Designing a minibinder for an HMA domain-containing protein

The target is a bacterial protein containing a heavy-metal-associated (HMA) domain. Its binding site is mostly helical.

Target sequence: MTSYFEVAVENIKCGGCANSIKTKLLSNPEIHQVEVDIEAGLVKITADLAQKSSVVAALAQMGYPEVGSVEGLKSVGAKAKSFVSCAIGRMSEDKDSGDKA

Starting 67-residue binder: SKKDLEKRIDKIANEIMKDVKEYLDEDAALMLKNGKLKKPLTKKQKKKILKMTKKMLRKEIAKILLN

A model of the two together, with the target as the first chain:
Amino acid sequence: MTSYFEVAVENIKCGGCANSIKTKLLSNPEIHQVEVDIEAGLVKITADLAQKSSVVAALAQMGYPEVGSVEGLKSVGAKAKSFVSCAIGRMSEDKDSGDKA
Amino acid sequence: SKKDLEKRIDKIANEIMKDVKEYLDEDAALMLKNGKLKKPLTKKQKKKILKMTKKMLRKEIAKILLN
Repeated sequence: MTSYFEVAVENIKCGGCANSIKTKLLSNPEIHQVEVDIEAGLVKITADLAQKSSVVAALAQMGYPEVGSVEGLKSVGAKAKSFVSCAIGRMSEDKDSGDKA
Repeated sequence: SKKDLEKRIDKIANEIMKDVKEYLDEDAALMLKNGKLKKPLTKKQKKKILKMTKKMLRKEIAKILLN
């Protein structure tokens, strides 16, 4: 049964983070829709509620652990992954911008 | 000692950077496949991303170990 649920996560900072999250989660055909609210740090998912635990696990592996679920060195590793996603996003924007002329 | 602390920071950072390098390659490939990235990242671009990431990582590790 298709449902709607949200996951509040750490480390969403930019459009690159949002793109990585959407693309990775939507690669699972059981997930029907993904939206990311960067300002609120929310990932909004349309899928069967049975998918929630796998979504939370996937987000954590990508560097977006659920708020309050990790501390210390585990949190640092997650921040590093998010930093990488933002850096990749910046490089894609620069290339599109320069090609228009 | 300060030297021992720096060695601990380096060891932890290098372990985490193994996972970060894999993640960079996976995420860049995914963004290339989905059209968000028009060309593969060059070796120079990857090296720059990893250098900046390790610098940030070392700062965060130091905060935890000094706390």

All structures and binding outcomes here are computed, not measured. Each mutant is built on and compared with the baseline, the best design so far.

True or false: the L24A, E60D, I64F mutant would outperform the baseline.

Prediction: False, they would roughly tie. Binder A24 only grazes target V84, where leucine packs, but D60 keeps the salt bridge to target K79, and F64 still covers target G72 and L73.

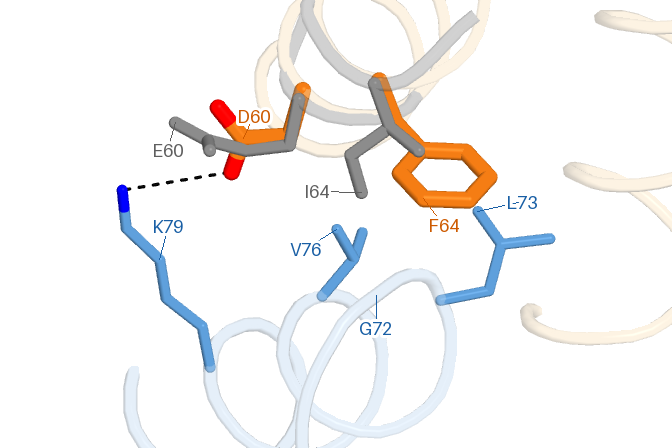
I64F and E60D (old side chains gray, new orange) beside target G72, L73, V76 and K79 (blue). Only one of the repeated predictions is pictured each time, with dashes for its possible hydrogen bonds; the description keeps to bonds found in a majority of the models.

Do L57I and I61M improve binding?

Prediction: No, they are roughly neutral. Binder I57 keeps target V76 and adds A80, while M61 stays on target L73. This greasy patch seems to tolerate similar hydrophobic side chains.

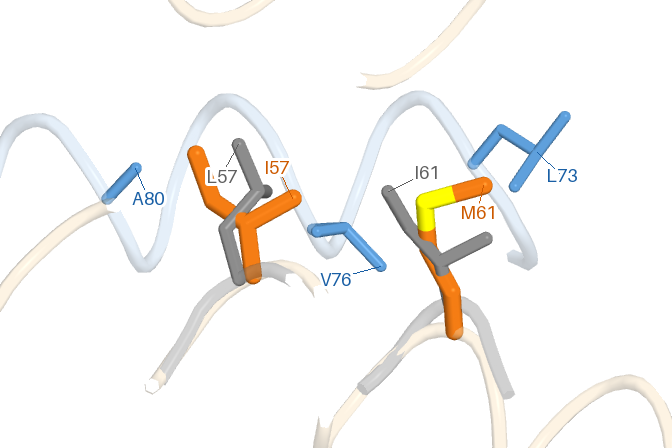
L57I and I61M with target L73, V76 and A80.

Following L30V and K39E, how does the binder compare with the baseline?

Prediction: It binds worse. Leucine spans target T23 and K24, but the shorter valine reaches only K24, a plausible cause. Binder E39 loses lysine's faint contact with target K95.

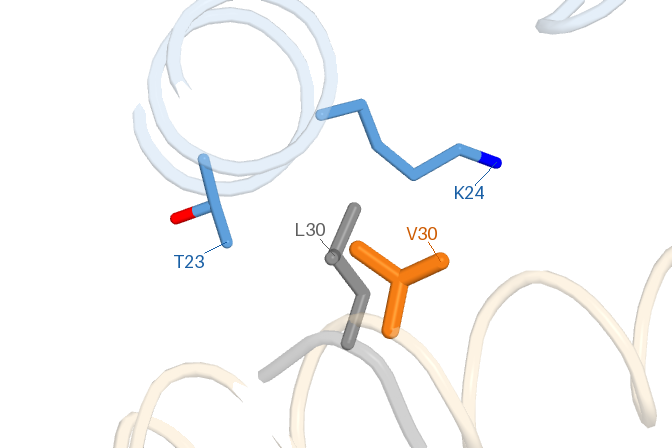
L30V with target T23 and K24.

Assume L41W and I49R are introduced. Is binding expected to drop?

Prediction: Yes, sharply. Binder W41 packs more fully on target I88 and M91. However, R49 keeps only A87 of isoleucine's target partners V84, A87 and M91, and brings positive charge near target R90. Lost packing and repulsion probably outweigh the gain.

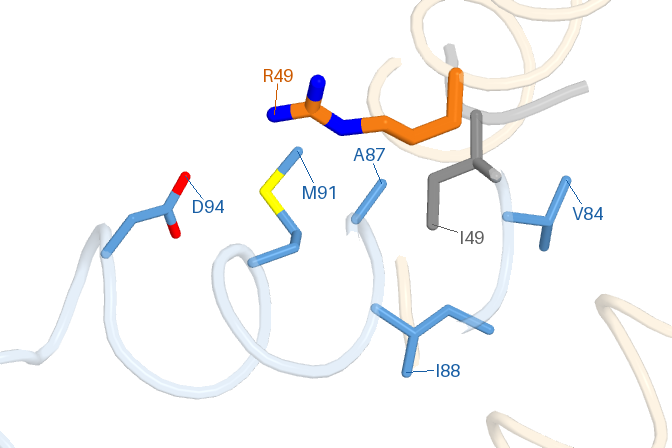
I49R with target V84, A87, I88, M91 and D94.

True or false: the L30T, Q45D, M52V mutant would beat the baseline.

Prediction: False, it would underperform. Binder D45 settles against target M91, and V52 retains target F83. Like valine, T30 loses target T23, again suggesting that this position needs reach.

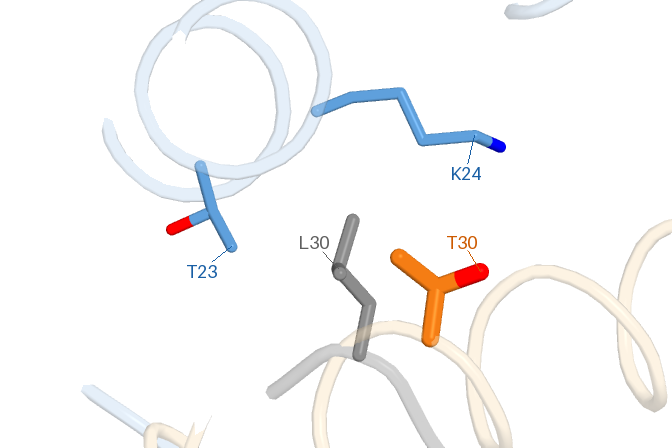
L30T with target T23 and K24.

Do K36I, M52W and E60Y improve binding?

Prediction: No, they make it much worse. Binder I36 loses packing on target N19 and a backbone hydrogen bond to target S92. Y60 touches target K79 but cannot form glutamate's salt bridge. These losses may outweigh W52 reaching target A87.

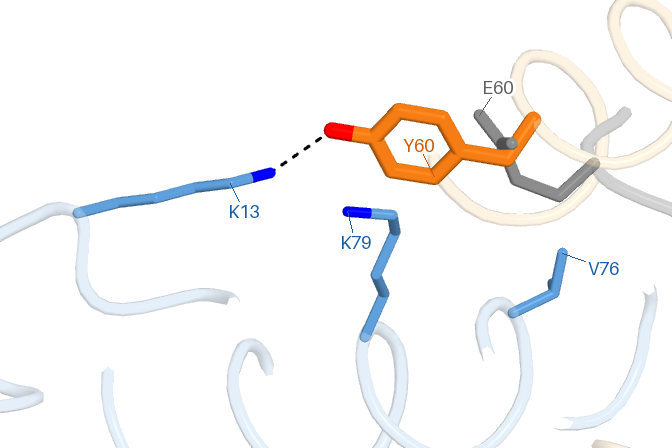
E60Y with target K13, V76 and K79.

With Y23W, A28E and M31Y, how does the binder fare?

Prediction: It binds worse. Binder W23 retains target K81 but loses M62, V84 and the hydrogen bond to S85, perhaps because it is too bulky. Y31 trades target N19 and T23 for S20, G89 and a backbone bond to S85. E28, like alanine, only brushes target I88.

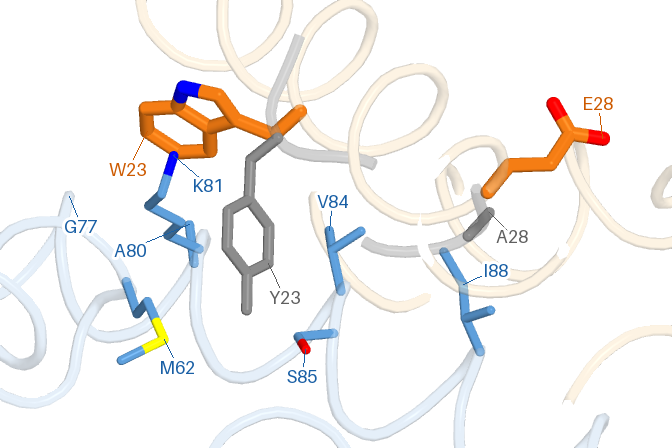
Y23W and A28E with target M62, K81, V84, S85 and I88.

Suppose I12M and V20M are made. Is binding expected to fall?

Prediction: Yes. Binder M12 keeps target L73, and M20 packs on target A80 and K81, where valine has little contact. Elsewhere, packing on target N19 disappears, but the contacts offer no clear explanation.

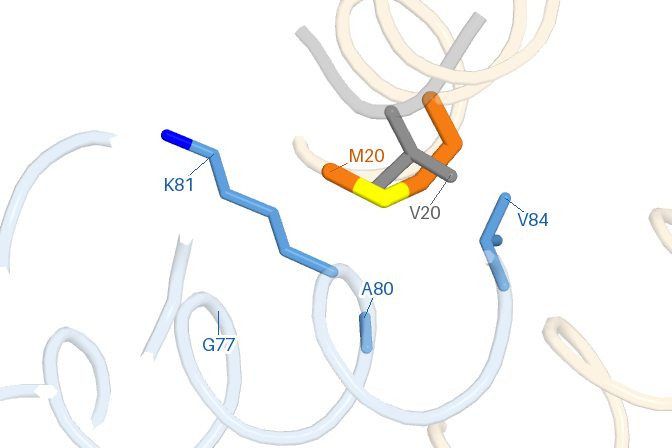
V20M with target G77, A80, K81 and V84.

True or false: the Y23H, I64V mutant would outperform the baseline.

Prediction: False, they would be about level. Binder H23 preserves tyrosine's contacts, including the hydrogen bond to target S85, and adds one to the target K81 backbone. V64 still covers target G72 and L73.

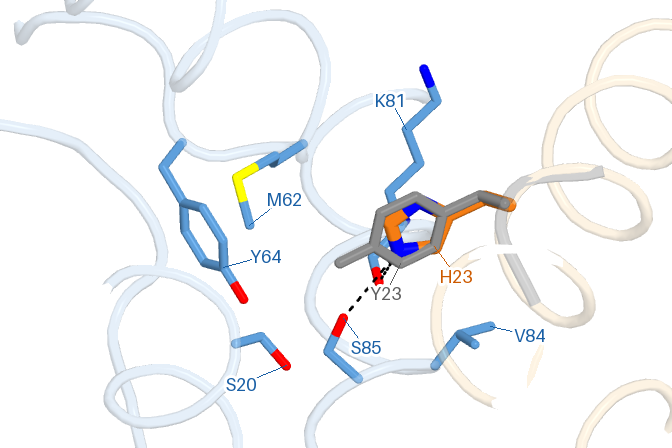
Y23H with target M62, K81, V84 and S85.

Do D27E and I61Y improve binding?

Prediction: No, they make it far worse. Originally, binder D27 hydrogen-bonds to target S20 and S85, and I61 rests on target L73. Both replacements are larger, but the mutant has no reliable modelled placement, so the cause is unclear.

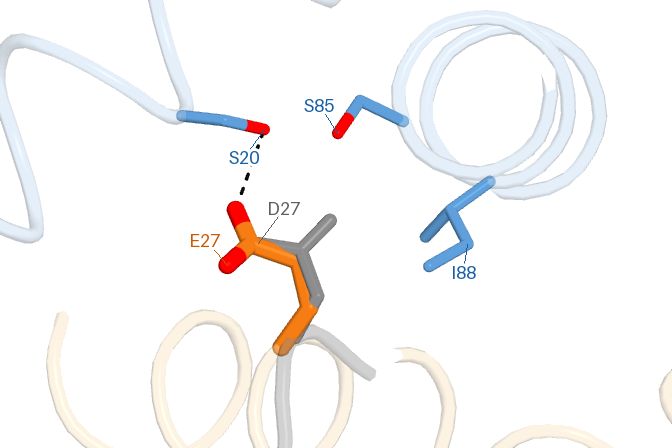
D27E with target S20, S85 and I88.

After D27G and Q45I, how does the binder compare?

Prediction: It binds comparably. Glycine gives up the hydrogen bonds to target S20 and S85, while binder I45 packs on target M91, which glutamine only skims. Either those bonds matter little or new packing compensates.

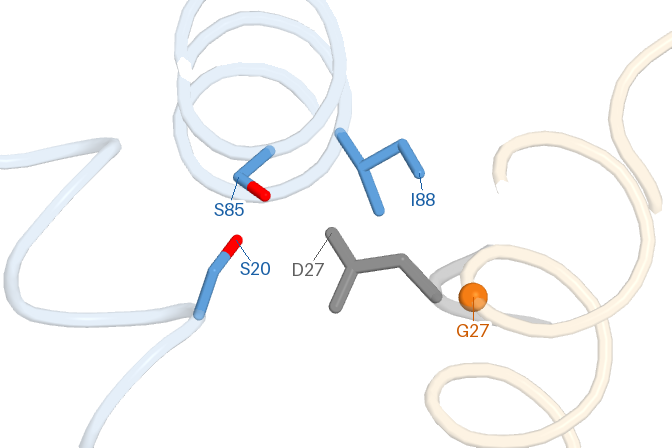
D27G with target S20, S85 and I88.

Assume L37F, L41M and I61Y are introduced. Is binding expected to drop?

Prediction: Yes. Binder F37 extends from target S92 onto I88 and M91, M41 packs on M91, and Y61 keeps target L73. Binder D27 loses its hydrogen bonds, but the glycine mutant tolerates that. I61Y appears in two weaker mutants, making it suspect, though never tested alone.

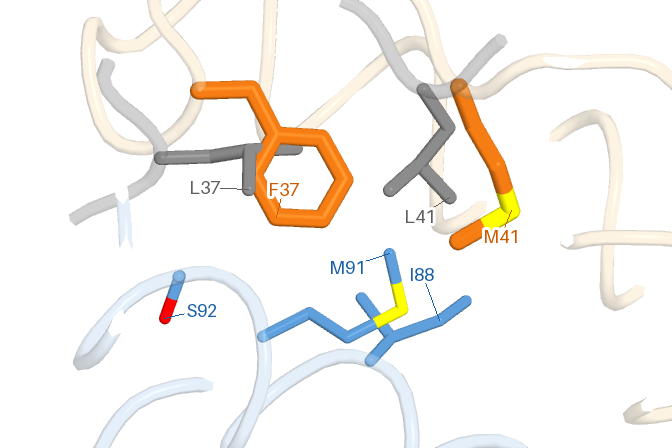
L37F and L41M with target I88, M91 and S92.

True or false: the L30F, Q45E mutant would beat the baseline.

Prediction: True, and it becomes the baseline. Binder F30 retains target T23 and K24 and adds S27, while E45 packs on target M91. The ring's broader coverage plausibly helps, although neither substitution is isolated. The gain comes despite binder D27 losing both hydrogen bonds.

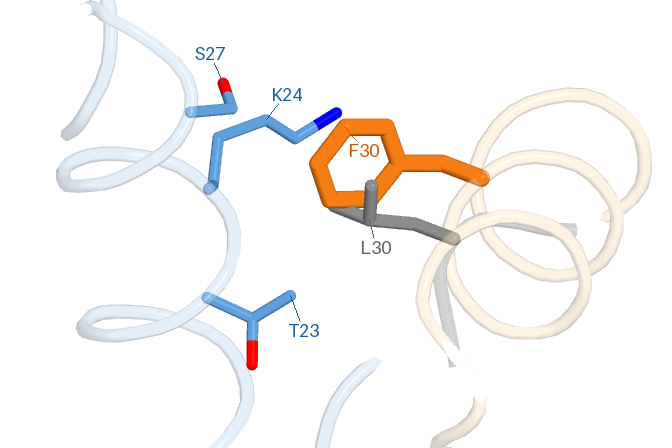
L30F with target T23, K24 and S27.

Do D19E and Y23H improve binding?

Prediction: No, they make it worse. Binder E19 comes just within reach of target K81, and H23 again preserves tyrosine's contacts. Histidine is tolerated in the earlier mutant, so D19E or the changed background may be responsible; the contacts do not say.

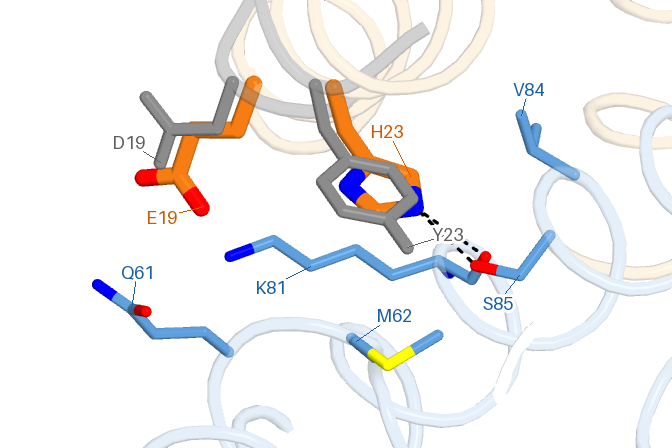
Y23H and D19E with target Q61, M62, K81, V84 and S85.

Following D27M, L32Y and K33R, how does the binder compare?

Prediction: It binds far better and becomes the baseline. Binder D27 here only packs on target I88, whereas M27 spans I88 and S20. Replacing a charge that has lost its hydrogen bonds with a flexible hydrophobic chain probably helps. Binder positions 32 and 33 make no lasting target contact before or after, though indirect effects remain possible.

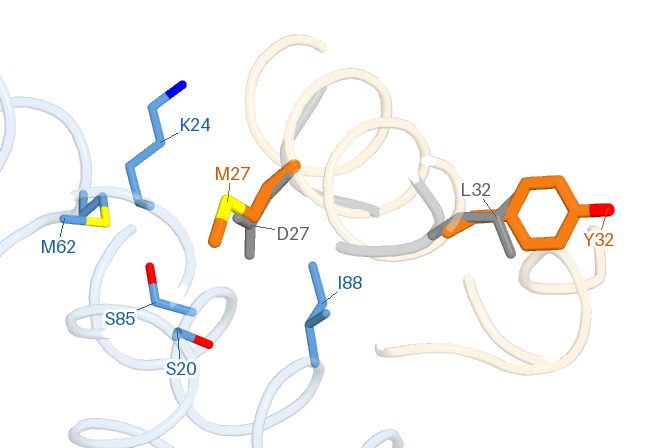
D27M and L32Y with target S20, K24, M62, S85 and I88.

Suppose M27L, F30Y and K38N are made. Is binding expected to fall?

Prediction: Yes, steeply. Branched binder L27 keeps target I88 but trades S20 for S85. Y30 retains phenylalanine's contacts and hydrogen-bonds to target S27, N38 reaches target K95, and E45 leaves target M91. Methionine's fit may matter, but no single substitution can be blamed.

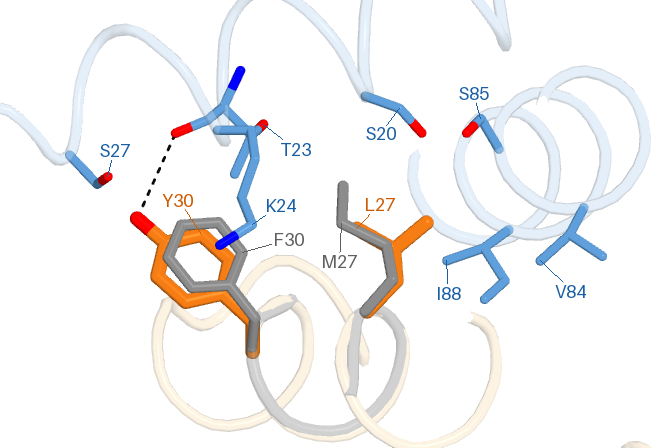
M27L and F30Y with target S20, T23, K24, S27, S85 and I88.

The best design carries D27M, L30F, L32Y, K33R and Q45E. It is predicted to bind far better than the start, with a confidently modelled interface.

Final sequence: SKKDLEKRIDKIANEIMKDVKEYLDEMAAFMYRNGKLKKPLTKKEKKKILKMTKKMLRKEIAKILLN

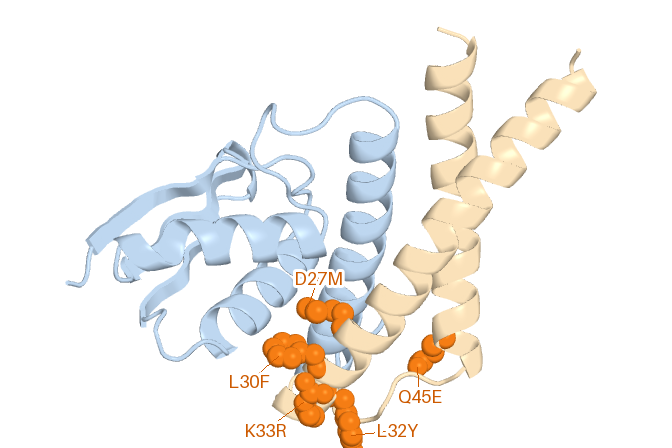
The final complex, with the target pale blue, the binder pale orange and changed side chains as orange spheres.

For this target, the predictions favor broad, mostly hydrophobic packing. They support methionine at binder position 27 against target S20 and I88, and phenylalanine at 30 across target T23, K24 and S27. Binder position 23 suits tyrosine, or sometimes histidine, hydrogen-bonding to target S85. Position 49 suits a hydrophobic side chain on target V84 and A87, and 60 an acid beside target K79. Binder positions 57 and 64 accept varied hydrophobic residues over target V76 and L73, respectively.

The predictions disfavor mutants with short side chains at binder position 30, tryptophan at 23, arginine at 49, tyrosine at 60 or 61, or glutamate or leucine at 27. Each is tested only alongside other substitutions, so these cautions remain inferences.